Substitutions in an antibody Fv against a DUF7673 domain-containing protein

Target, a DUF7673 domain-containing protein: MITLKASANDIERALHELHELASSGTGSDARHAGNFLLALWDGELNPLNVSEFQYLDPNHMRQALQLFTFLMTTGTSLKKFMSADAIDQVADNLSRLNCQSYTGWDYGNGSSETIVRPAAQTLP

Starting Fv, numbered sequentially along each chain: VH: EVQLVQSGAEVKKPGASVKVSCKASGYTFTTGWIHWVRQAPGQGLEWIGGIEPKNGKTKYRQKFQGRVTMTADTSTSTVYMELSSLRSEDTAVYYCARFRTIRDEDGKVVPDYVWGQGTLVTVSS VL: DVQVTQSPSSLSASVGDRVTITCRSSQSSLFSFIFKSLSWYLHKPGKAPQLLIYEASKRASGVPDRFSGSGSGTDFTLTISSLQPEDFATYYCMQALGEEYTFGQGTKVEIK

The predicted pose of the binder on its target:
């Protein structure tokens, strides 16, 4: 059972740890955290795929729900707490992960397909 | 490395408009924001606004809202700032700049803070 | 609108002195976790601003270690541990939150 009660310090830790995962991590959890933060930043440009997001690991999911609940219940925006550069670090890492993971297509947040490098490279 | 190269100096009369260009060289033009900052003689640095070239989204300091328009042409890696209804207090050096960090080949976050060379705009009555 | 106030607006110091410049943001400090969104610039007439410190405390490439930044939330400090003749300049902090960027009004450092 996930409790959503959180102190100010818990919310601060949640944002910091989610950002660290999303900006520096690898694998599916980094992608899920990245898509979550991008959606909080600008959901019109970055809609969240809940069907994929649900697979975020339980510890970071708890933090995501705490952060989400805080922002929604206080009516504040993620933009009050971080800069465009900080969210760009998330977008850059997500782009890097997606480039390494794709076979021949330009979108793919939520794709689990293993993809070799772009066309100018050979398989090992 | 990213370089930002701006158009040349301009002399304008009050009431006119000026359009300054800023051409980026580098492979990350469409990621992040390009900002415009000015410095009037004897004054400090003043952020005017910025544009995200990827989607054309802009944000302007309230003081400039209604007088400034920023646009981007991704095919030429160029952003533009147009300031209308010029007054003598708009005389300044105008800079375009990037204020971001990037990830290097080793995965480390490093600064990629770049300024254009500046464009002097003189508004004289 | 976020406002950023630098202190002092000017100072005079001798070579070798320790210099401290502060920057305070009007942004609410409800949480101390406002990401280290503050940078410090050195600006000399006729040149573009030079980045000294990014993310509140990280030195830019090539910046001497006499420059250090600290702080979080709404209060930030640039320290020059031993002022050198080339450090005569105007110093600016810049805070970035959301898509908005705000410069402090500047601190002019004059060598006695």
């Amino acid at each position: 059972m996930i409790t959503l009660k959180a102190s100010a310090n818990d919310i601060e830790r949640a944002l910091h740890e989610l950002h660290e995962l999303a900006s520096s991590g690898t694998g599916s959890d980094a992608r899920h955290a990245g898509n979550f933060l991008l959606a909080l930043w600008d959901g019109e440009l970055n809609p969240l795929n809940v069907s994929e997001f649900q697979y975020l690991d339980p510890n970071h999911m708890r933090q995501a729900l705490q952060l989400f609940t805080f922002l929604m219940t206080t009516g504040t925006s993620l933009k009050k707490f971080m800069s465009a550069d900080a969210i760009d670090q998330v977008a850059d890492n997500l782009s890097r992960l997606n480039c390494q993971s794709y076979t021949g297509w330009d979108y793919g947040n939520g794709s689990s397909e293993t993809i070799v490098r772009p066309a100018a490279q050979t398989l090992p | 490395e990213v370089q930002l190269v701006q158009s040349g100096a301009e002399v304008k009369k009050p009431g006119a408009s000026v359009k300054v260009s800023c051409k980026a060289s580098g492979y990350t033009f469409t990621t992040g924001w390009i900002h415009w900052v000015r410095q009037a003689p004897g004054q400090g640095l003043e952020w005017i606004g910025g544009i995200e070239p990827k989607n054309g989204k802009t944000k302007y300091r309230q003081k400039f809202q209604g007088r400034v328009t920023m646009t981007a042409d991704t095919s030429t890696s160029t952003v533009y700032m147009e300031l209308s209804s010029l007054r003598s207090e708009d005389t300044a050096v105008y800079y375009c700049a990037r204020f971001r960090t990037i990830r290097d080949e080793d995965g480390k976050v490093v600064p990629d803070y770049v300024w254009g060379q500046g464009t002097l705009v003189t508004v004289s009555s | 609108d976020v406002q950023v106030t630098q202190s002092p607006s000017s100072l005079s110091a001798s070579v070798g002195d320790r210099v401290t410049i502060t920057c305070r943001s009007s942004q609410s400090s409800l949480f101390s976790f406002i990401f280290k969104s503050l940078s410090w610039y050195l600006h000399k007439p006729g040149k573009a601003p030079q980045l000294l410190i990014y993310e509140a405390s990280k030195r830019a490439s090539g910046v001497p270690d006499r420059f250090s930044g600290s702080g979080s939330g709404t209060d930030f400090t640039l320290t020059i541990s031993s002022l050198q003749p080339e450090d005569f300049a105007t110093y600016y902090c810049m805070q970035a939150l959301g898509e908005e960027y705000t410069f402090g009004q500047g601190t002019k450092v004059e060598i006695k």

All structures and binding outcomes described here were computed, not measured.

1. The first candidate changed light G to Y at position 98 and light E to Y at position 99. Predicted binding showed a large loss relative to the starting design, which remained the incumbent. Light G98 had formed backbone hydrogen bonds with target K79, M82 and A84, and light E99 a salt bridge with target K79. No reliable pose emerged, perhaps because the rings crowded this close backbone approach while the charge pair was lost.

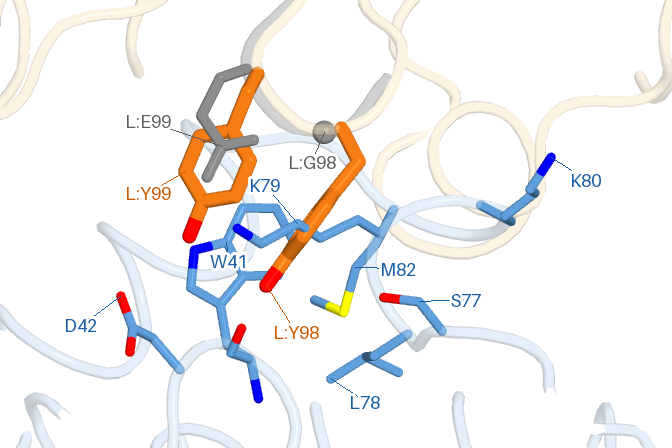
Light G to Y at position 98 and E to Y at position 99, overlaid on the earlier pose, with old side chains gray, new ones orange and target residues, including K79 and M82, blue. Here and below, any dashes link polar atoms that lie close in one sampled model; the description keeps to bonds found in a majority of the models.

2. Carrying light G to Q at position 98 and light Y to K at position 101, the modelled complex appeared far less stable than the incumbent. Light Y101 had only grazed target A84 and D85, so disturbing the glycine's backbone bonds seemed the likelier cause. The candidate could not be placed with confidence, however, and neither substitution was tested alone.

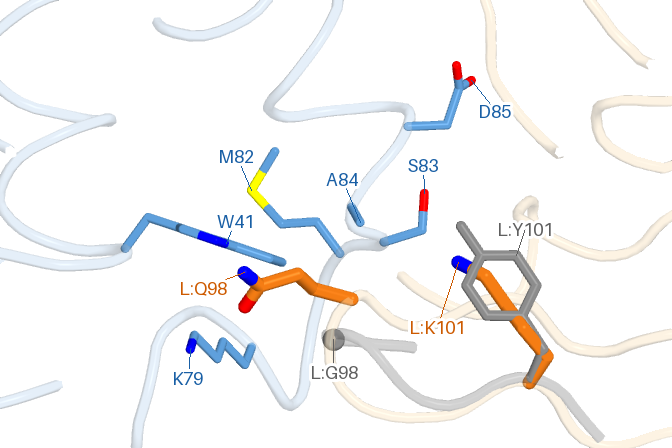
Light G to Q at position 98 and Y to K at position 101, overlaid on the earlier pose near target K79, M82, A84 and D85.

3. Introducing light I to L at position 34 and light E to G at position 99 sharply lowered predicted affinity. Light I34 had made only marginal contact with target K80 and F81, whereas glycine at light 99 removed the acidic partner of target K79. That loss was a plausible cause, though there was no dependable pose to inspect.

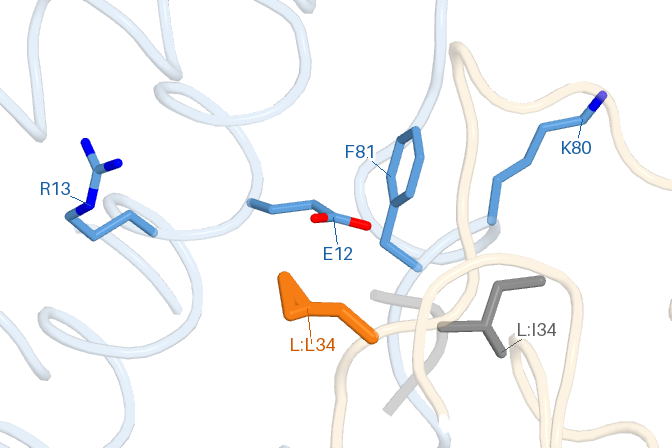
Light I to L at position 34, with target E12, R13, K80 and F81.

4. For heavy P to A at position 111 with light A to G at position 96, the predicted result was a gain in binding. Heavy 111 had no lasting target contact in either form, and light 96 went from brushing target S83 to brushing M82 as well. Elsewhere, heavy R100 gained packing against target Q89, light Y101 a hydrogen bond to target S83, and the light G73 backbone one to target E12, while heavy T101 lost its bond to target Q89. Added flexibility may have let the loops settle differently. Both substitutions were carried forward.

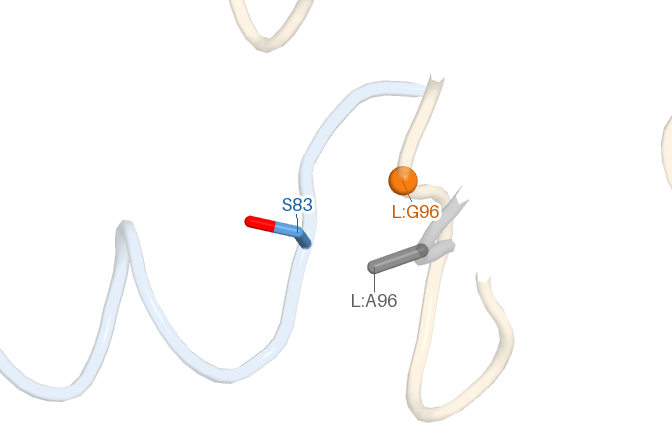
Light A to G at position 96, with target S83.

5. With heavy F to L at position 99, the modelled complex appeared less stable than the new incumbent. The phenylalanine had only skimmed target D85, and the leucine made no consistent contact. The pose shifted: heavy R103 gained a salt bridge with target D92, but heavy W33 left target A84 and heavy H35 lost its hydrogen bond to target D85. The ring may have supported neighbouring residues.

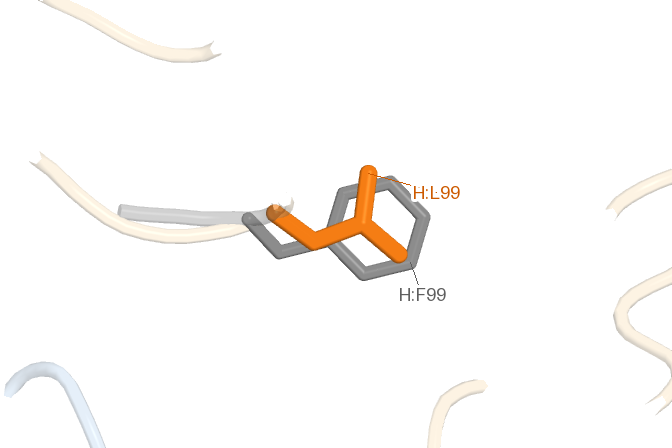
Heavy F to L at position 99, with the old binder overlaid on the new pose and no target residue near enough to draw.

6. Substituting heavy R to Y at position 100 and light G to M at position 98 greatly reduced predicted affinity. Heavy R100 had formed salt bridges with target D88 and D92, which neutral tyrosine cannot replace, and methionine added bulk where light G98 had met the target backbone. With no trustworthy pose, either could have been responsible.

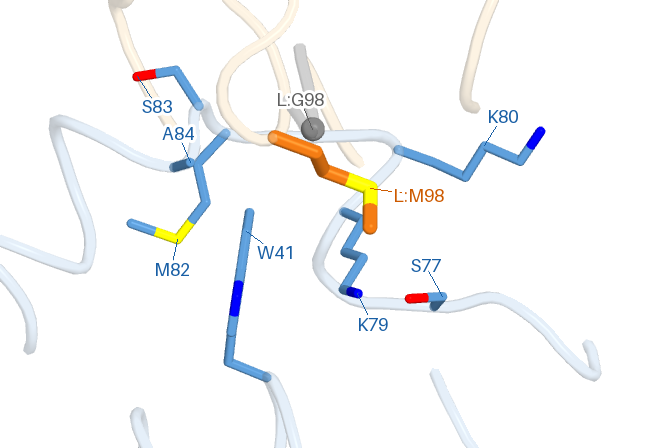
Light G to M at position 98, overlaid on the earlier pose near target K79, M82 and A84.

7. Binding was computed for heavy R to Y at position 103 with light L to F at position 97, and it fell far below the incumbent's. Heavy R103 had rested against target R96 despite their like charges, and light L97 against target F81 and M82. Any relief of repulsion was apparently outweighed, but the pose was too uncertain to show how.

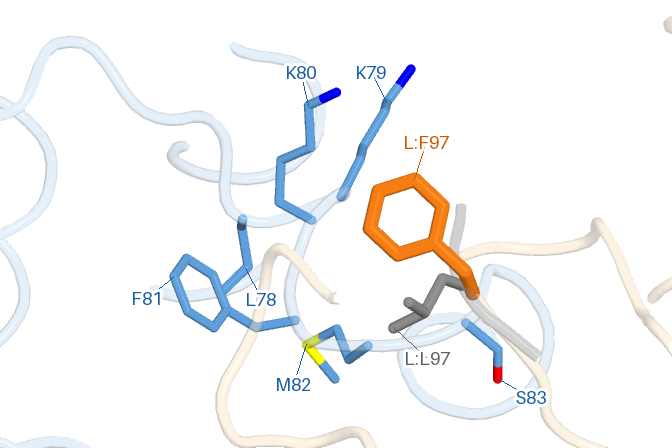
Light L to F at position 97, overlaid on the earlier pose near target K80, F81 and M82.

8. Carrying heavy W to V at position 33 and light G to S at position 96, the complex was predicted to be much less stable. Heavy W33 had lain against target A84; in a shifted pose, valine met target G104 and W105 instead. Light S96 only grazed target S83, and the bond from heavy H35 to target D85 disappeared. Either shrinking heavy 33 or enlarging light 96 could have unsettled the fit.

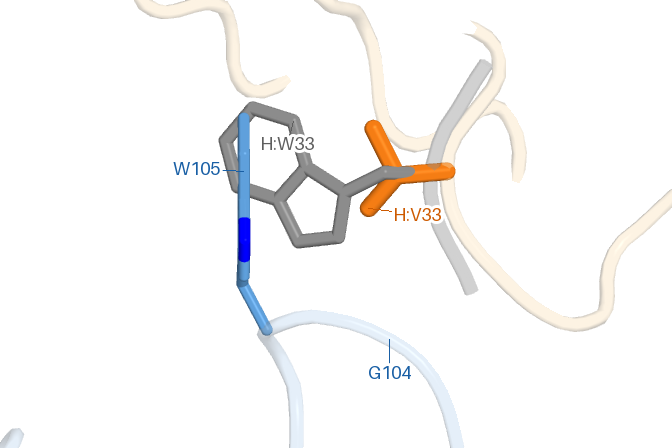
Heavy W to V at position 33, with the old binder overlaid on the new pose near target G104 and W105.

9. Introducing light E to V at position 99 alone lowered predicted affinity by a large margin. The salt bridge with target K79 gave way to a faint contact with target A84, and heavy W33 lost its packing on that alanine. This isolated substitution suggested that the charge pair mattered, consistent with the losses in candidates bearing tyrosine or glycine here.

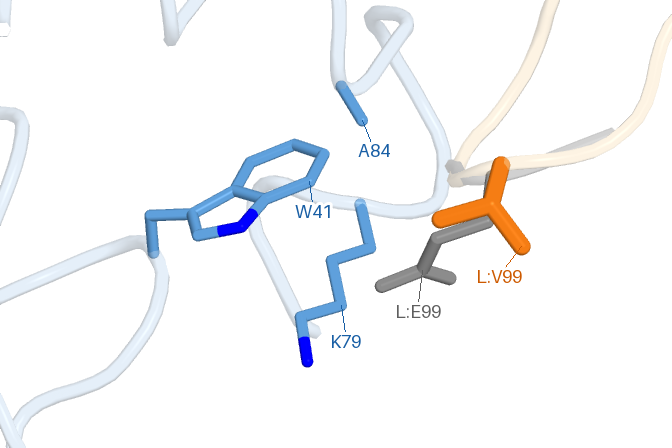
Light E to V at position 99, with target W41, K79 and A84.

10. For heavy T to Y at position 101 with light S to D at position 32, the prediction was a large loss of binding. Threonine had merely brushed target Q89, while tyrosine packed against both D85 and Q89, but heavy W33, H35 and R100 all lost contacts. Light 32 gave up a faint contact with target A8. The ring may have displaced its neighbours, or the aspartate may have been repelled by target E12.

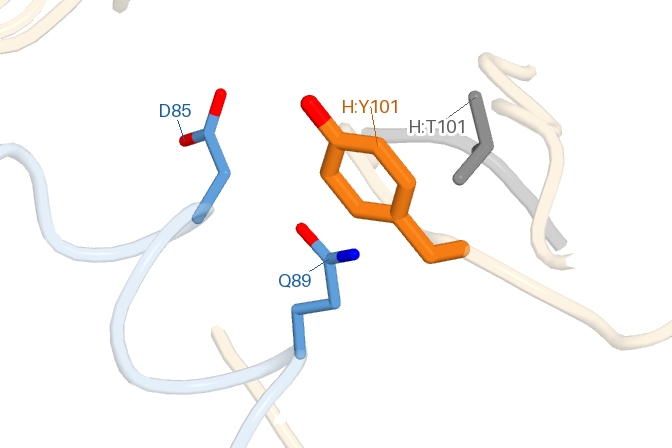
Heavy T to Y at position 101, with target D85 and Q89.

11. With heavy W to R at position 33 and light I to G at position 34, the modelled complex appeared more stable than the incumbent. Arginine preserved the packing against target A84 and added a salt bridge with target D88, offering reach and charge that valine had lacked. Light G34 only skimmed target F81; nearby, light K36 gained a hydrogen bond to target H16, while light F35 lost contacts with target L15, H19 and F81. The salt bridge was a plausible contributor, though not isolated. Both substitutions were kept.

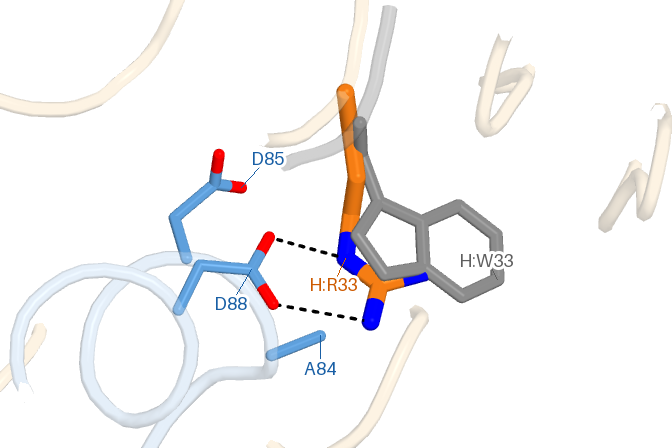
Heavy W to R at position 33, with target A84, D85 and D88.

12. Introducing heavy D to W at position 104 and light K to T at position 36 steeply lowered predicted affinity. Tryptophan packed against target R96, which aspartate had hardly reached. Light K36, however, had hydrogen-bonded to target H16 and H19 and paired with E20, and the short, neutral threonine retained none of this. The pose also moved, separating heavy R100 from target D92. These polar losses probably outweighed the new packing.

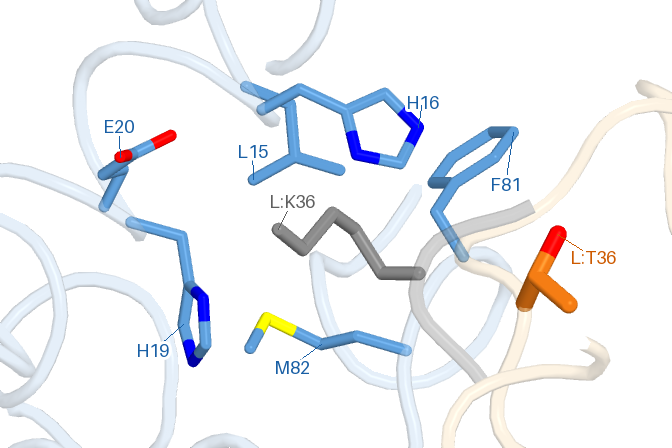
Light K to T at position 36, with target H16, H19 and E20.

13. Light L to F at position 97 was then examined alone, and the result was a predicted loss relative to the incumbent. Its packing moved from target F81 and M82 to K80 and F81, light Y101 rearranged its contacts, and heavy T101 lost a hydrogen bond to target Q89. The larger, flat ring seemed to fit less well than leucine, in keeping with candidate 7.

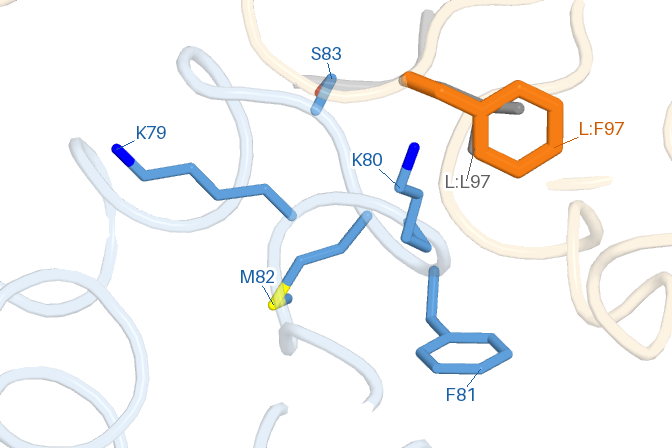
Light L to F at position 97, with target K80, F81 and M82.

14. Carrying heavy V to L at position 109, the modelled complex appeared more stable, and this candidate became the incumbent. Valine had made no persistent contact and leucine only grazed target Q89, so direct contact explained little. In the shifted pose, heavy K57 gained a salt bridge with target D42, heavy R100 one with target D85, and heavy T101 a backbone hydrogen bond to that same D85. These may have outweighed the loss of contacts with target Q89 and of the bond from heavy H35 to target D85.

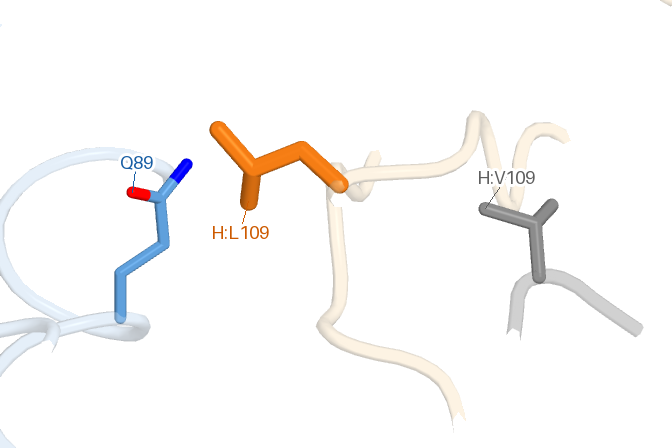
Heavy V to L at position 109, with the old binder overlaid on the new pose near target Q89.

15. Introducing light F to S at position 35 left predicted affinity about the same, and the incumbent stayed. Phenylalanine had nestled among target L15, H16, H19, M82 and A86, with a backbone bond to S83, whereas serine held no steady contact. Light F33 picked up packing against target H19, M82 and A86, so a neighbouring ring apparently compensated.

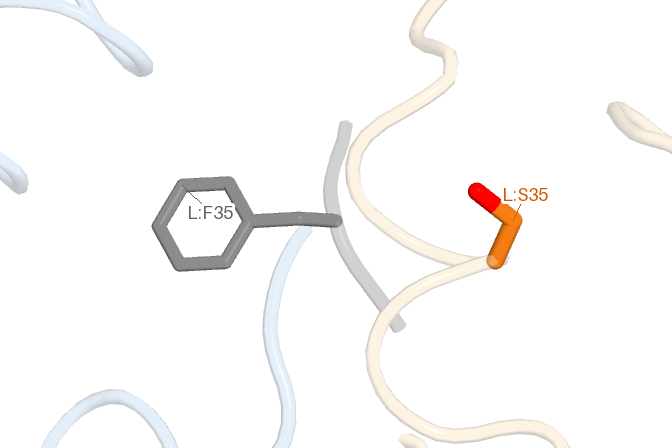
Light F to S at position 35, with the old binder overlaid on the new pose and no target residue near enough to draw.

The best design was candidate 14, predicted to bind far better than the start. It carried heavy W to R at position 33, V to L at position 109 and P to A at position 111, with light I to G at position 34 and A to G at position 96.

Final Fv: VH: EVQLVQSGAEVKKPGASVKVSCKASGYTFTTGRIHWVRQAPGQGLEWIGGIEPKNGKTKYRQKFQGRVTMTADTSTSTVYMELSSLRSEDTAVYYCARFRTIRDEDGKLVADYVWGQGTLVTVSS VL: DVQVTQSPSSLSASVGDRVTITCRSSQSSLFSFGFKSLSWYLHKPGKAPQLLIYEASKRASGVPDRFSGSGSGTDFTLTISSLQPEDFATYYCMQGLGEEYTFGQGTKVEIK

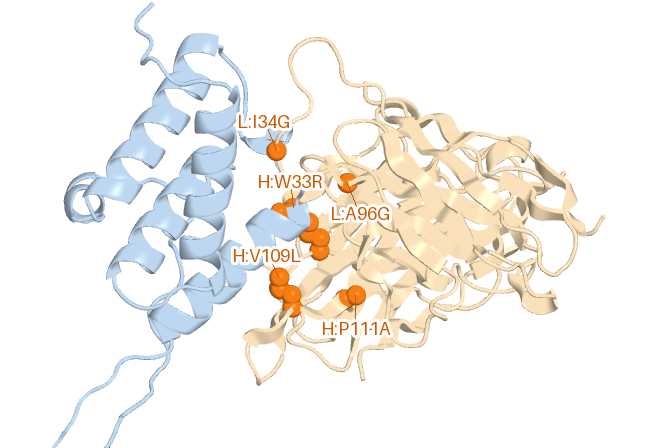
The whole final complex, with the target pale blue, the binder pale orange and side chains differing from the start as orange spheres.

For this target, the predictions favored long, positive side chains facing its acidic residues: heavy R33 at target D88, heavy R100 at target D85 and D92, and heavy K57 at target D42. On the light chain, they favored an acid at 99 for target K79, leucine over phenylalanine at 97, and probably glycine at 98 for close backbone bonding and lysine at 36. Light F31, F33 and F35 covered the patch around target L15, F70, F81 and M82, although light F35 was replaceable by serine. Leucine at heavy 109 helped despite little contact, while alanine at heavy 111 and glycines at light 34 and 96 accompanied gains only in paired substitutions. The predictions disfavored removing the charge at light 99, trading the ring at heavy 99 for leucine, and adding bulk at light 97 or, less certainly, light 98.